# Shaping an antibody interface against KhpA

The starting design was an antibody Fv modelled against KhpA, a bacterial RNA-binding protein. Its heavy chain lay across a helix and the neighbouring strands, while its light chain rested on a loop between strands.

Target sequence: MTEARNSDPASLVEYIARSLVRNPDDVQVLPVKSPASLILELRVNKDDIGMIIGKGGRIAKAVRVLLNAISVKKIILDDGREERYQKVLLEIVDEA

Starting design: VH: EVKLVESEGGLVQPGSSMKFSCTASGFFFDQYWMAWVRQVPGKGLEWVANIEGLSLYIDYLDSLKSRFIISRDNAKNILYLQMSSLKSEDTATYYCARSGSIGRGFYWGQGTTLTVSS VL: DIVMTQSQKFMSTSVGDRVSVTCKASQNINNFLAWYQQKPGQSPKALIYSASNRYSGVPDRFTGSGSGTDFTLTINNVQSEDLAYFCQQTYDFPFTFGGGTKLEIK

Folding the sequences together gives this model.
Amino acid sequence: MTEARNSDPASLVEYIARSLVRNPDDVQVLPVKSPASLILELRVNKDDIGMIIGKGGRIAKAVRVLLNAISVKKIILDDGREERYQKVLLEIVDEA
Amino acid sequence: EVKLVESEGGLVQPGSSMKFSCTASGFFFDQYWMAWVRQVPGKGLEWVANIEGLSLYIDYLDSLKSRFIISRDNAKNILYLQMSSLKSEDTATYYCARSGSIGRGFYWGQGTTLTVSS
Amino acid sequence: DIVMTQSQKFMSTSVGDRVSVTCKASQNINNFLAWYQQKPGQSPKALIYSASNRYSGVPDRFTGSGSGTDFTLTINNVQSEDLAYFCQQTYDFPFTFGGGTKLEIK
């Protein structure tokens, strides 16, 4: 499990997801870049999708609100440089 | 089963306004971007607008954004498209769509036809 | 805006043939491409996402390939219901579509 010392949005989503699911080893977050958007594709075990979404969608909703509220929407590279985006989006990948 | 049902279309005069609704079921509505896409008879598909699940982001085709408003009611699972100052070139079949994530496609409703004719 | 080009508007074919429908993006879109089938009088049906992944229930005679700017939908064993195909990029807003390719079945 990645340590919380890495504070980029992908690590945050991964940490939250691993804490919520029955199958934390199946959690993967793939950051996908477009010109204006950082998309965090969250893959979990198919049996865990309901846990990530939560009752009434409240869990996924809270994560999306947090990602929208981040004042600096960025990825921090290994050398300390930053790549910035207008949007940080969560996409829960449904294999169906 | 994912289901998207657009409201009834119509024939209107240029300069009129019209509002389409789309009732969604079979999925957690507020977890998905929703979109409107239109198809002019005999021509290709044109993306009109999309809206994030909690309305945190809204995007429009630039040429339409002064006249078209996308919105959603998550309590009722309804997507809306408000169209004003309608022109003959707005004549098309309008599809409600559950928008895909990155690399994923749309899930489409059956479509509803708007005819704008003098 | 990212322009999606399907250079062939019509293709003649016969039931049972193998055909390839092409789609070209005006810039690199990685693998963020979807393919749709549309029958006359019906809404589009999703076939392929992420350039090469079939949606559930889509027959394996449909195969997507390509990345970057050049993409192909290969249709083996063409059926009489295989009429029109569109690509879409989902890389950046607005999520634009190709103009479509119609199969003319003998």

Binder residues carry H: for the heavy chain or L: for the light chain, and target residues have no prefix. Numbering runs sequentially along each chain and follows no antibody scheme. Every structure and outcome here reflects how a prediction model saw the interface, with nothing measured in a lab.

On the helical side, H:Q31 hydrogen-bonded to R64 and the backbone of G57, H:L54 leaned on K61, and H:L56 covered V65 and N68. H:Y57 bridged helix and strand, hydrogen-bonding to N68 while lying against K87 and L89. Nearby, H:W33 touched L89 and H:D59 formed a salt bridge with K87.

In CDR-H3, H:S101 met E91, H:I102 met I39, and H:R104 hydrogen-bonded to the backbone of D94. The light chain placed L:F32 against V32, L:Y91 against S34 and P35, and L:D92 against P35.

## The helix and its surroundings

Candidate 1 changed Q to M at position H:31 and Y to R at position L:91. Predicted binding was weaker, and the starting design remained the current lead. The complex could not be placed reliably, so only the old contacts offered clues. Methionine cannot reproduce glutamine's hydrogen bonds to G57 and R64, and arginine put a flexible, charged chain where a ring had covered S34 and P35. Either could have mattered.

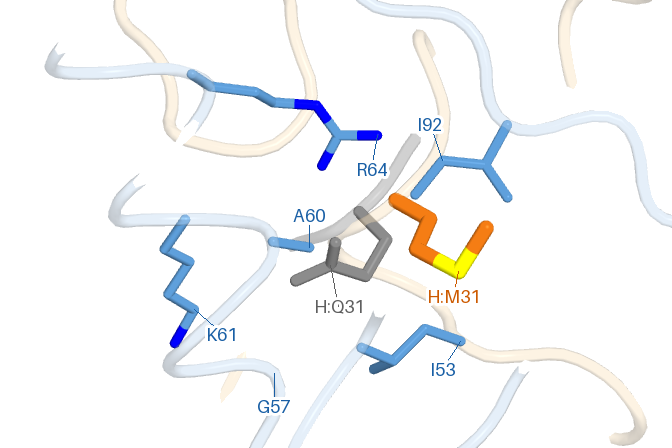
Q to M at position H:31 near G57, K61 and R64, with the old side chain in gray, the new one in orange and target residues in blue. In every panel, a dashed line is a polar contact in that particular model; only those that persist from model to model count as bonds in the text.

Candidate 2 combined L to F at position H:56, F to G at position L:32 and D to S at position L:92. Predicted binding was about the same, so the edits were not kept. H:F56 covered V65 and N68 as leucine had, and L:S92 still met P35. Glycine gave up the V32 contact, while H:I102 reached S34 and H:R104 came near the similarly charged R43. These shifts may have been minor or may have offset one another.

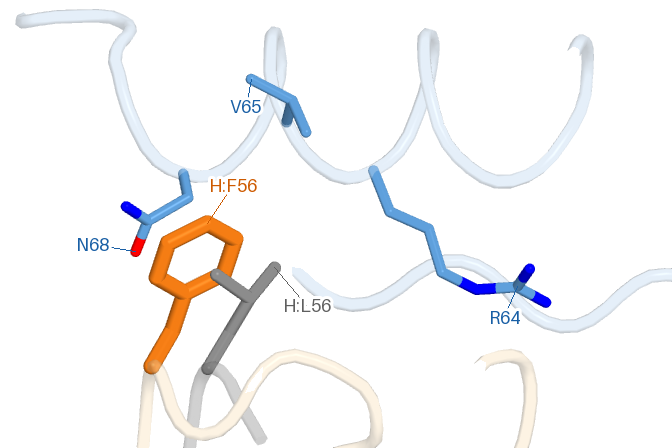
L to F at position H:56, beside R64, V65 and N68.

In candidate 3, the edits were L to Y at position H:56, D to E at position H:59 and R to K at position H:104. They made little difference to predicted binding, and the current lead stayed. Another ring fitted over V65 and N68, and the longer acid preserved the K87 salt bridge. Lysine lost arginine's hydrogen bond to D94, while new packing appeared between H:F28 and G56 and between H:Q31 and R64.

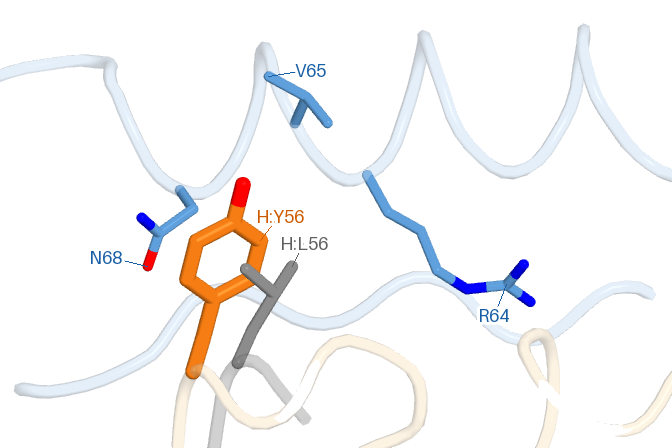
L to Y at position H:56, with R64, V65 and N68.

## The loop from S34 to A36

Candidate 4 brought I to P at position H:102, Y to W at position L:91 and D to N at position L:92. It was predicted to bind more tightly and became the current lead. H:P102 lay against L89, whereas isoleucine had touched I39. L:W91 retained S34 and P35, and L:N92 retained P35. Around them, H:R104 gained a salt bridge with E41, L:F32 reached S34, and L:F93 reached A36. Proline may have restrained CDR-H3 while the broader tryptophan ring covered the target loop better, but no edit was tested alone.

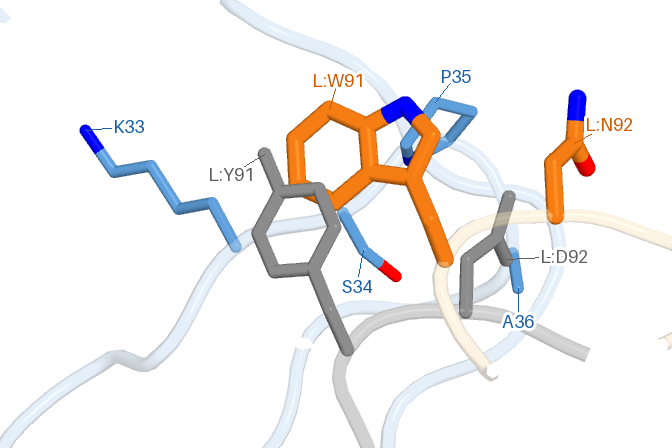
Y to W at position L:91 and D to N at position L:92, alongside K33, S34, P35 and A36.

Candidate 5 changed N to D at position L:92 and F to Y at position L:95. Predicted binding held roughly level, and neither edit was carried forward. The restored aspartate still touched P35, but tyrosine did not maintain phenylalanine's contact with A36. The E41 salt bridge and the contact between L:F93 and A36 also disappeared, suggesting that neither was essential to the previous gain.

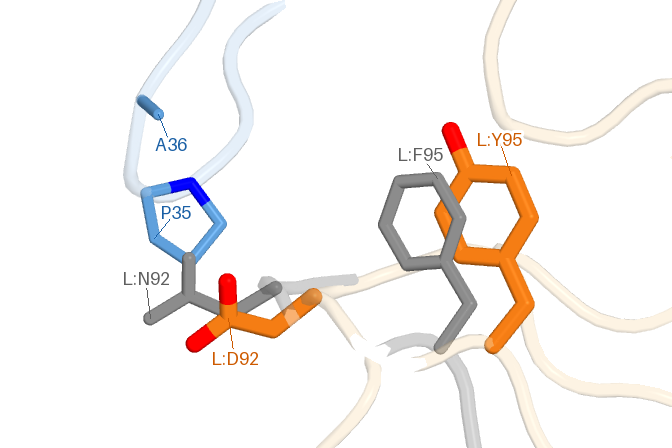
N to D at position L:92 and F to Y at position L:95, near P35 and A36.

## The face from G57 to N68

Candidate 6 carried F to S at position H:28, Q to F at position H:31 and F to D at position L:93. Together they were predicted to improve binding, and this became the current lead. H:F31 spread across G57, A60, K61 and R64, and its backbone hydrogen-bonded to R64. Position H:28 had no consistent target contact before or after, and L:D93 only grazed A36 and K87. The added packing at H:31 was a plausible contributor, since lysine and arginine offer nonpolar stems beneath their charged tips, though the other edits could also have helped.

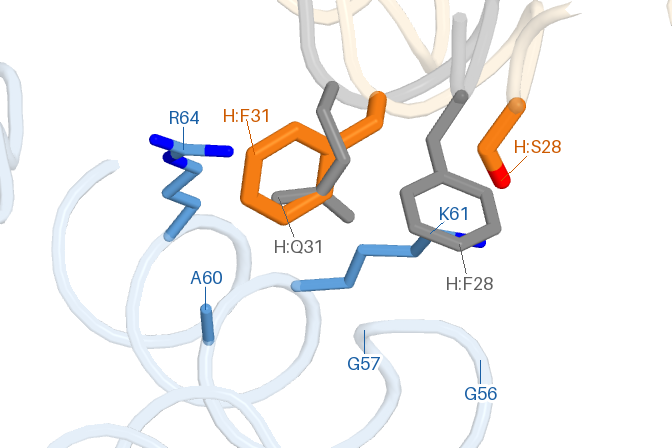
Q to F at position H:31 and F to S at position H:28, with G56, G57, A60, K61 and R64.

Candidate 7 paired Y to S at position H:57 with F to Y at position L:32. Predicted binding was much weaker, and both edits were dropped. No dependable arrangement of the complex emerged. In the current lead, H:Y57 lay against N68, K87 and L89 and hydrogen-bonded to N68 and the backbone of V88. Serine has a hydroxyl too, but was probably too short to span that site. The effect of adding a hydroxyl to L:F32, beside V32 and S34, could not be separated.

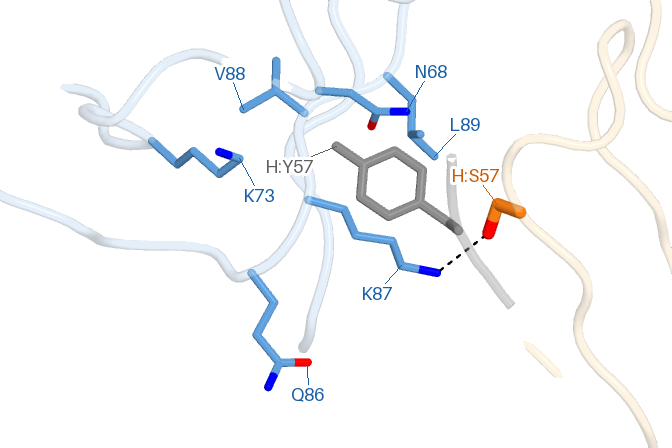
Y to S at position H:57, among N68, K87, V88 and L89.

Candidate 8 changed L to F at position H:56, Y to F at position H:57 and F to L at position L:95. It was predicted to bind far more weakly and was set aside. Its position on the target was uncertain. Phenylalanine at H:56 had been tolerated earlier, as had losing the contact between L:95 and A36. Suspicion therefore fell on H:57, where the ring survived but its hydrogen-bonding hydroxyl did not, although those earlier comparisons involved different backgrounds.

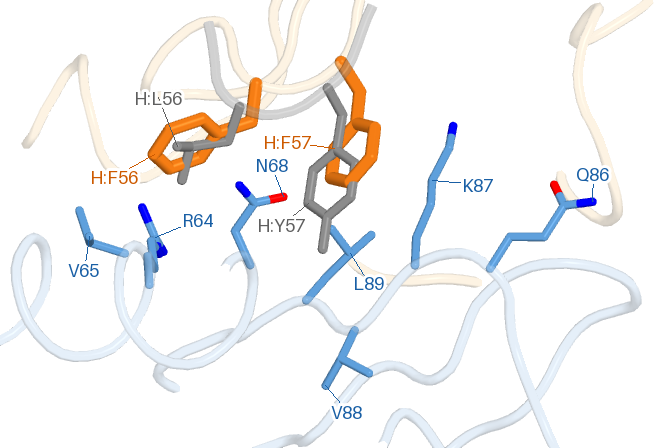
Y to F at position H:57 and L to F at position H:56, near V65, N68, K87 and L89.

Candidate 9 introduced L to E at position H:56 and P to L at position H:102. The pair was predicted to impair binding severely, leaving the current lead in place. With no trustworthy new contacts to inspect, the explanation remained tentative. H:L56 had covered R64, V65 and N68, and partly burying a charge there may have cost more than any attraction to R64 returned. Leucine at H:102 also removed proline's backbone constraint beside L89.

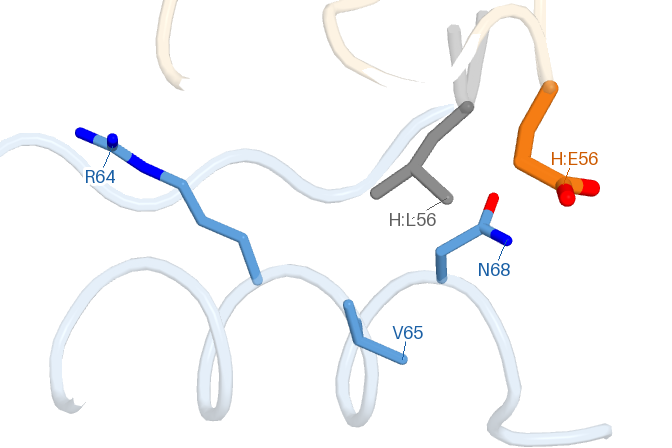
L to E at position H:56, laid onto the earlier design's pose beside R64, V65 and N68.

Candidate 10 made the edits D to W at position H:30, L to D at position H:54 and Y to H at position H:57. Predicted binding was far weaker, and none was kept. The model found no convincing placement. K61 had been held by a salt bridge from H:D30 and packing from H:L54, and the edits removed both original partners. Histidine also lacks tyrosine's reach, so the link between N68 and V88 may have suffered as well.

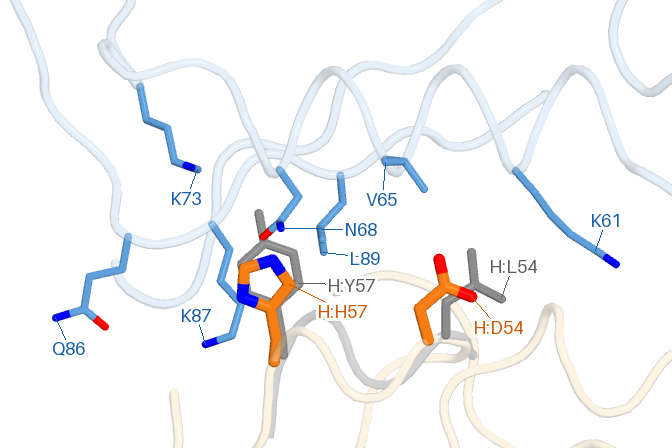
Y to H at position H:57 and L to D at position H:54, overlaid on the earlier design's pose with K61, N68, K87 and L89.

## The flanks at K61 and P35

Candidate 11 combined D to E at position H:30, F to G at position H:31 and W to Y at position L:91. It was predicted to bind much more weakly and was discarded. The new interface was unresolved. Glutamate preserved the charge that had paired with K61, and tyrosine had covered S34 and P35 in the starting design. Glycine was the most drastic change, leaving no side chain to rest on the helix, though the smaller ring at L:91 may have added to the loss.

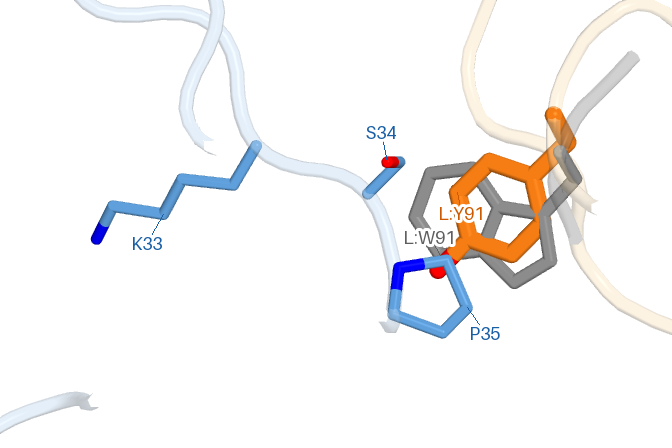
W to Y at position L:91, next to K33, S34 and P35.

Candidate 12 changed P to D at position H:102 and N to L at position L:92. These edits were predicted to impair binding greatly, so the current lead stood. No reliable geometry was available to explain it. Position L:92 had kept touching P35 as aspartate, serine or asparagine, which made H:102 the likelier cause. Aspartate there would loosen the backbone and bring a charge toward the nonpolar L89.

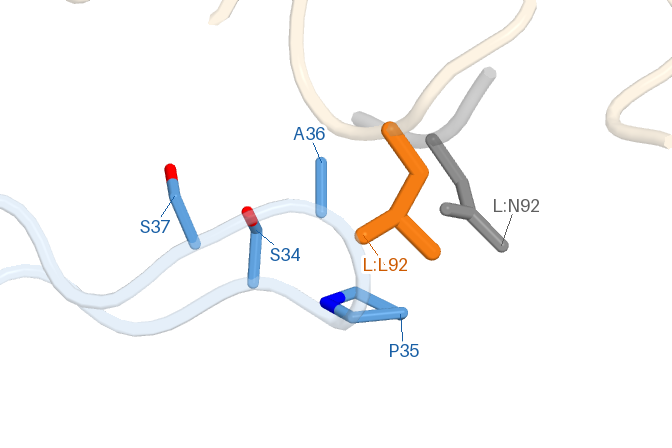
N to L at position L:92, placed on the earlier design's pose near S34, P35, A36 and S37.

Candidate 13 joined F to H at position H:31 with P to L at position H:102. Predicted binding was much weaker, and the pair was left behind. The Fv had no well-defined seat on the target. Histidine offered a smaller, more polar ring to the patch between G57 and R64, but leucine at H:102 had also appeared in candidate 9, so losing proline might have been enough.

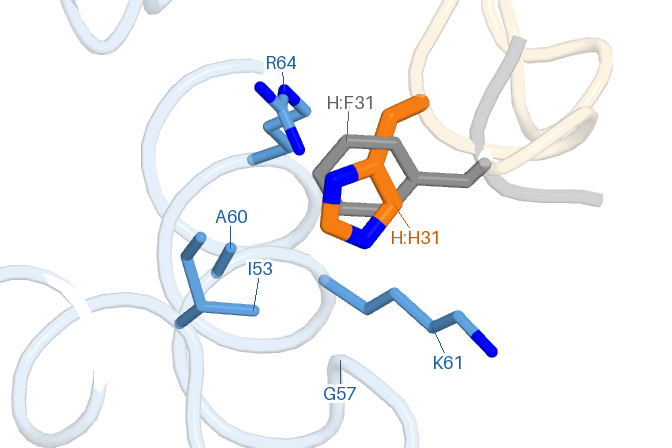
F to H at position H:31, facing G57, A60, K61 and R64.

Candidate 14 carried S to L at position H:28, F to T at position H:31 and N to M at position L:92. Predicted binding was essentially unchanged, and the current lead was retained. Threonine touched only K61, but H:L28 picked up G56 and H:P102 reached I39. Methionine kept the P35 contact, while L:F95 lost A36. New packing may have compensated for the smaller footprint at H:31, where an aromatic ring was evidently not required in this combination.

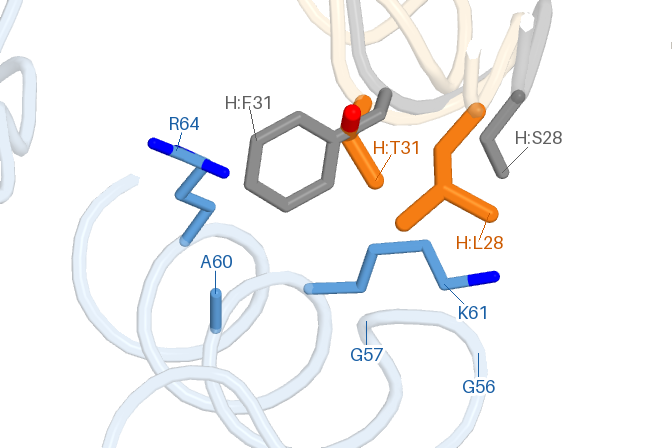
F to T at position H:31 and S to L at position H:28, around G56, G57, K61 and R64.

## The strands and the adjoining helix

Candidate 15 changed F to L at position H:31 and S to P at position H:101. Predicted binding was stronger, making this the current lead. Leucine kept the packing against G57 and K61 and the backbone hydrogen bond to R64. H:P101 rested against E91, which serine had no longer been touching consistently. Its neighbour H:P102 moved from L89 to S34, S37 and I39, and L:F95 lost A36. Consecutive prolines may have held CDR-H3 in a shape suited to the strands, although leucine's share of the gain remained unknown.

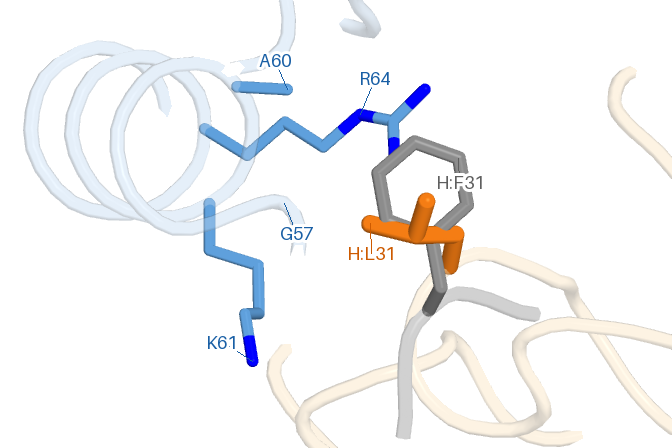
F to L at position H:31, beside G57, A60, K61 and R64.

Candidate 16 paired L to Y at position H:54 with Y to Q at position H:57. It was predicted to bind far more weakly and was not adopted. Its contacts could not be assigned with confidence. Glutamine can form hydrogen bonds but lacks the broad ring that had lain against N68, K87 and L89. The larger residue at H:54 may also have crowded K61.

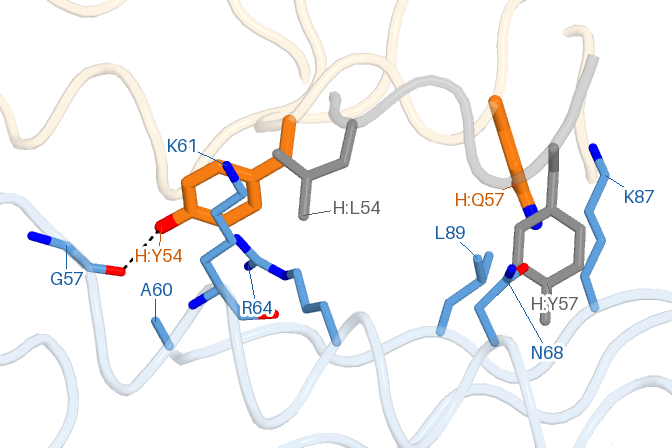
Y to Q at position H:57 and L to Y at position H:54, with K61, R64, N68, K87 and L89.

Candidate 17 introduced D to Q at position H:30, P to I at position H:102 and N to Y at position L:92. The combination was predicted to impair binding sharply and was dropped. No clear binding mode emerged. Glutamine removed the charge that had paired with K61, and tyrosine added bulk beside P35. Isoleucine had been accommodated at H:102 in the starting design, but may have suited the loop less well once H:P101 preceded it.

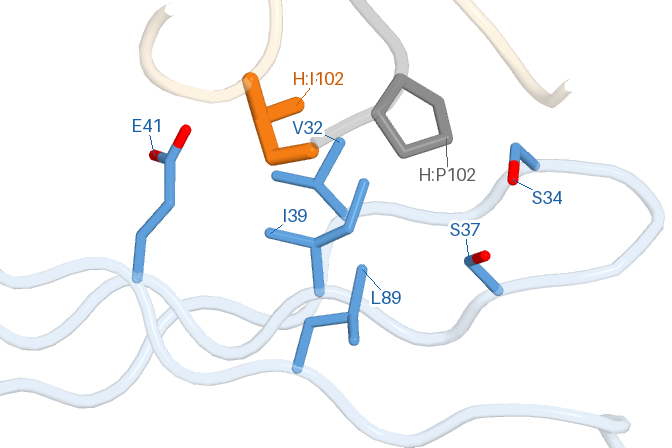
P to I at position H:102, superimposed on the earlier design's pose near S34, S37, I39 and L89.

## What KhpA wants from a binder

Candidate 15 was the best design overall, with a confidently modelled interface and much stronger predicted binding than the start. It carried forward H:S28, H:L31, H:P101, H:P102, L:W91, L:N92 and L:D93.

Final design: VH: EVKLVESEGGLVQPGSSMKFSCTASGFSFDLYWMAWVRQVPGKGLEWVANIEGLSLYIDYLDSLKSRFIISRDNAKNILYLQMSSLKSEDTATYYCARSGPPGRGFYWGQGTTLTVSS VL: DIVMTQSQKFMSTSVGDRVSVTCKASQNINNFLAWYQQKPGQSPKALIYSASNRYSGVPDRFTGSGSGTDFTLTINNVQSEDLAYFCQQTWNDPFTFGGGTKLEIK

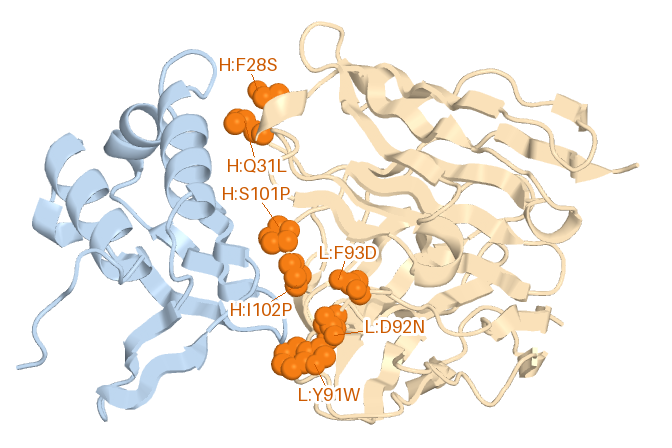
The whole final complex, with the target in pale blue, the binder in pale orange and side chains that differ from the start as orange spheres.

At the centre, the predictions favored tyrosine at H:57, combining ring packing against K87 and L89 with hydrogen bonds to N68 and the V88 backbone. H:W33 supported that patch, and an acid at H:59 paired with K87. Along the helix, they favored aspartate at H:30 and leucine at H:54 around K61, with leucine or an aromatic residue at H:56 over V65. Phenylalanine and leucine at H:31 each accompanied gains, although the methionine candidate showed that a nonpolar residue there was no guarantee.

Over the strands and their connecting loop, the favored combination was proline at both H:101 and H:102, with tryptophan at L:91 against S34 and P35. Position L:92 appeared more permissive, accepting several polar side chains and methionine.

The predictions argued most consistently against replacing H:Y57 or H:P102, since every candidate that did so had much weaker predicted binding. They also cautioned against losing the acid at H:30, cutting H:31 down to glycine, or putting charge at H:54, H:56 or L:91. Because every candidate combined edits, these preferences remain inferences from recurring patterns.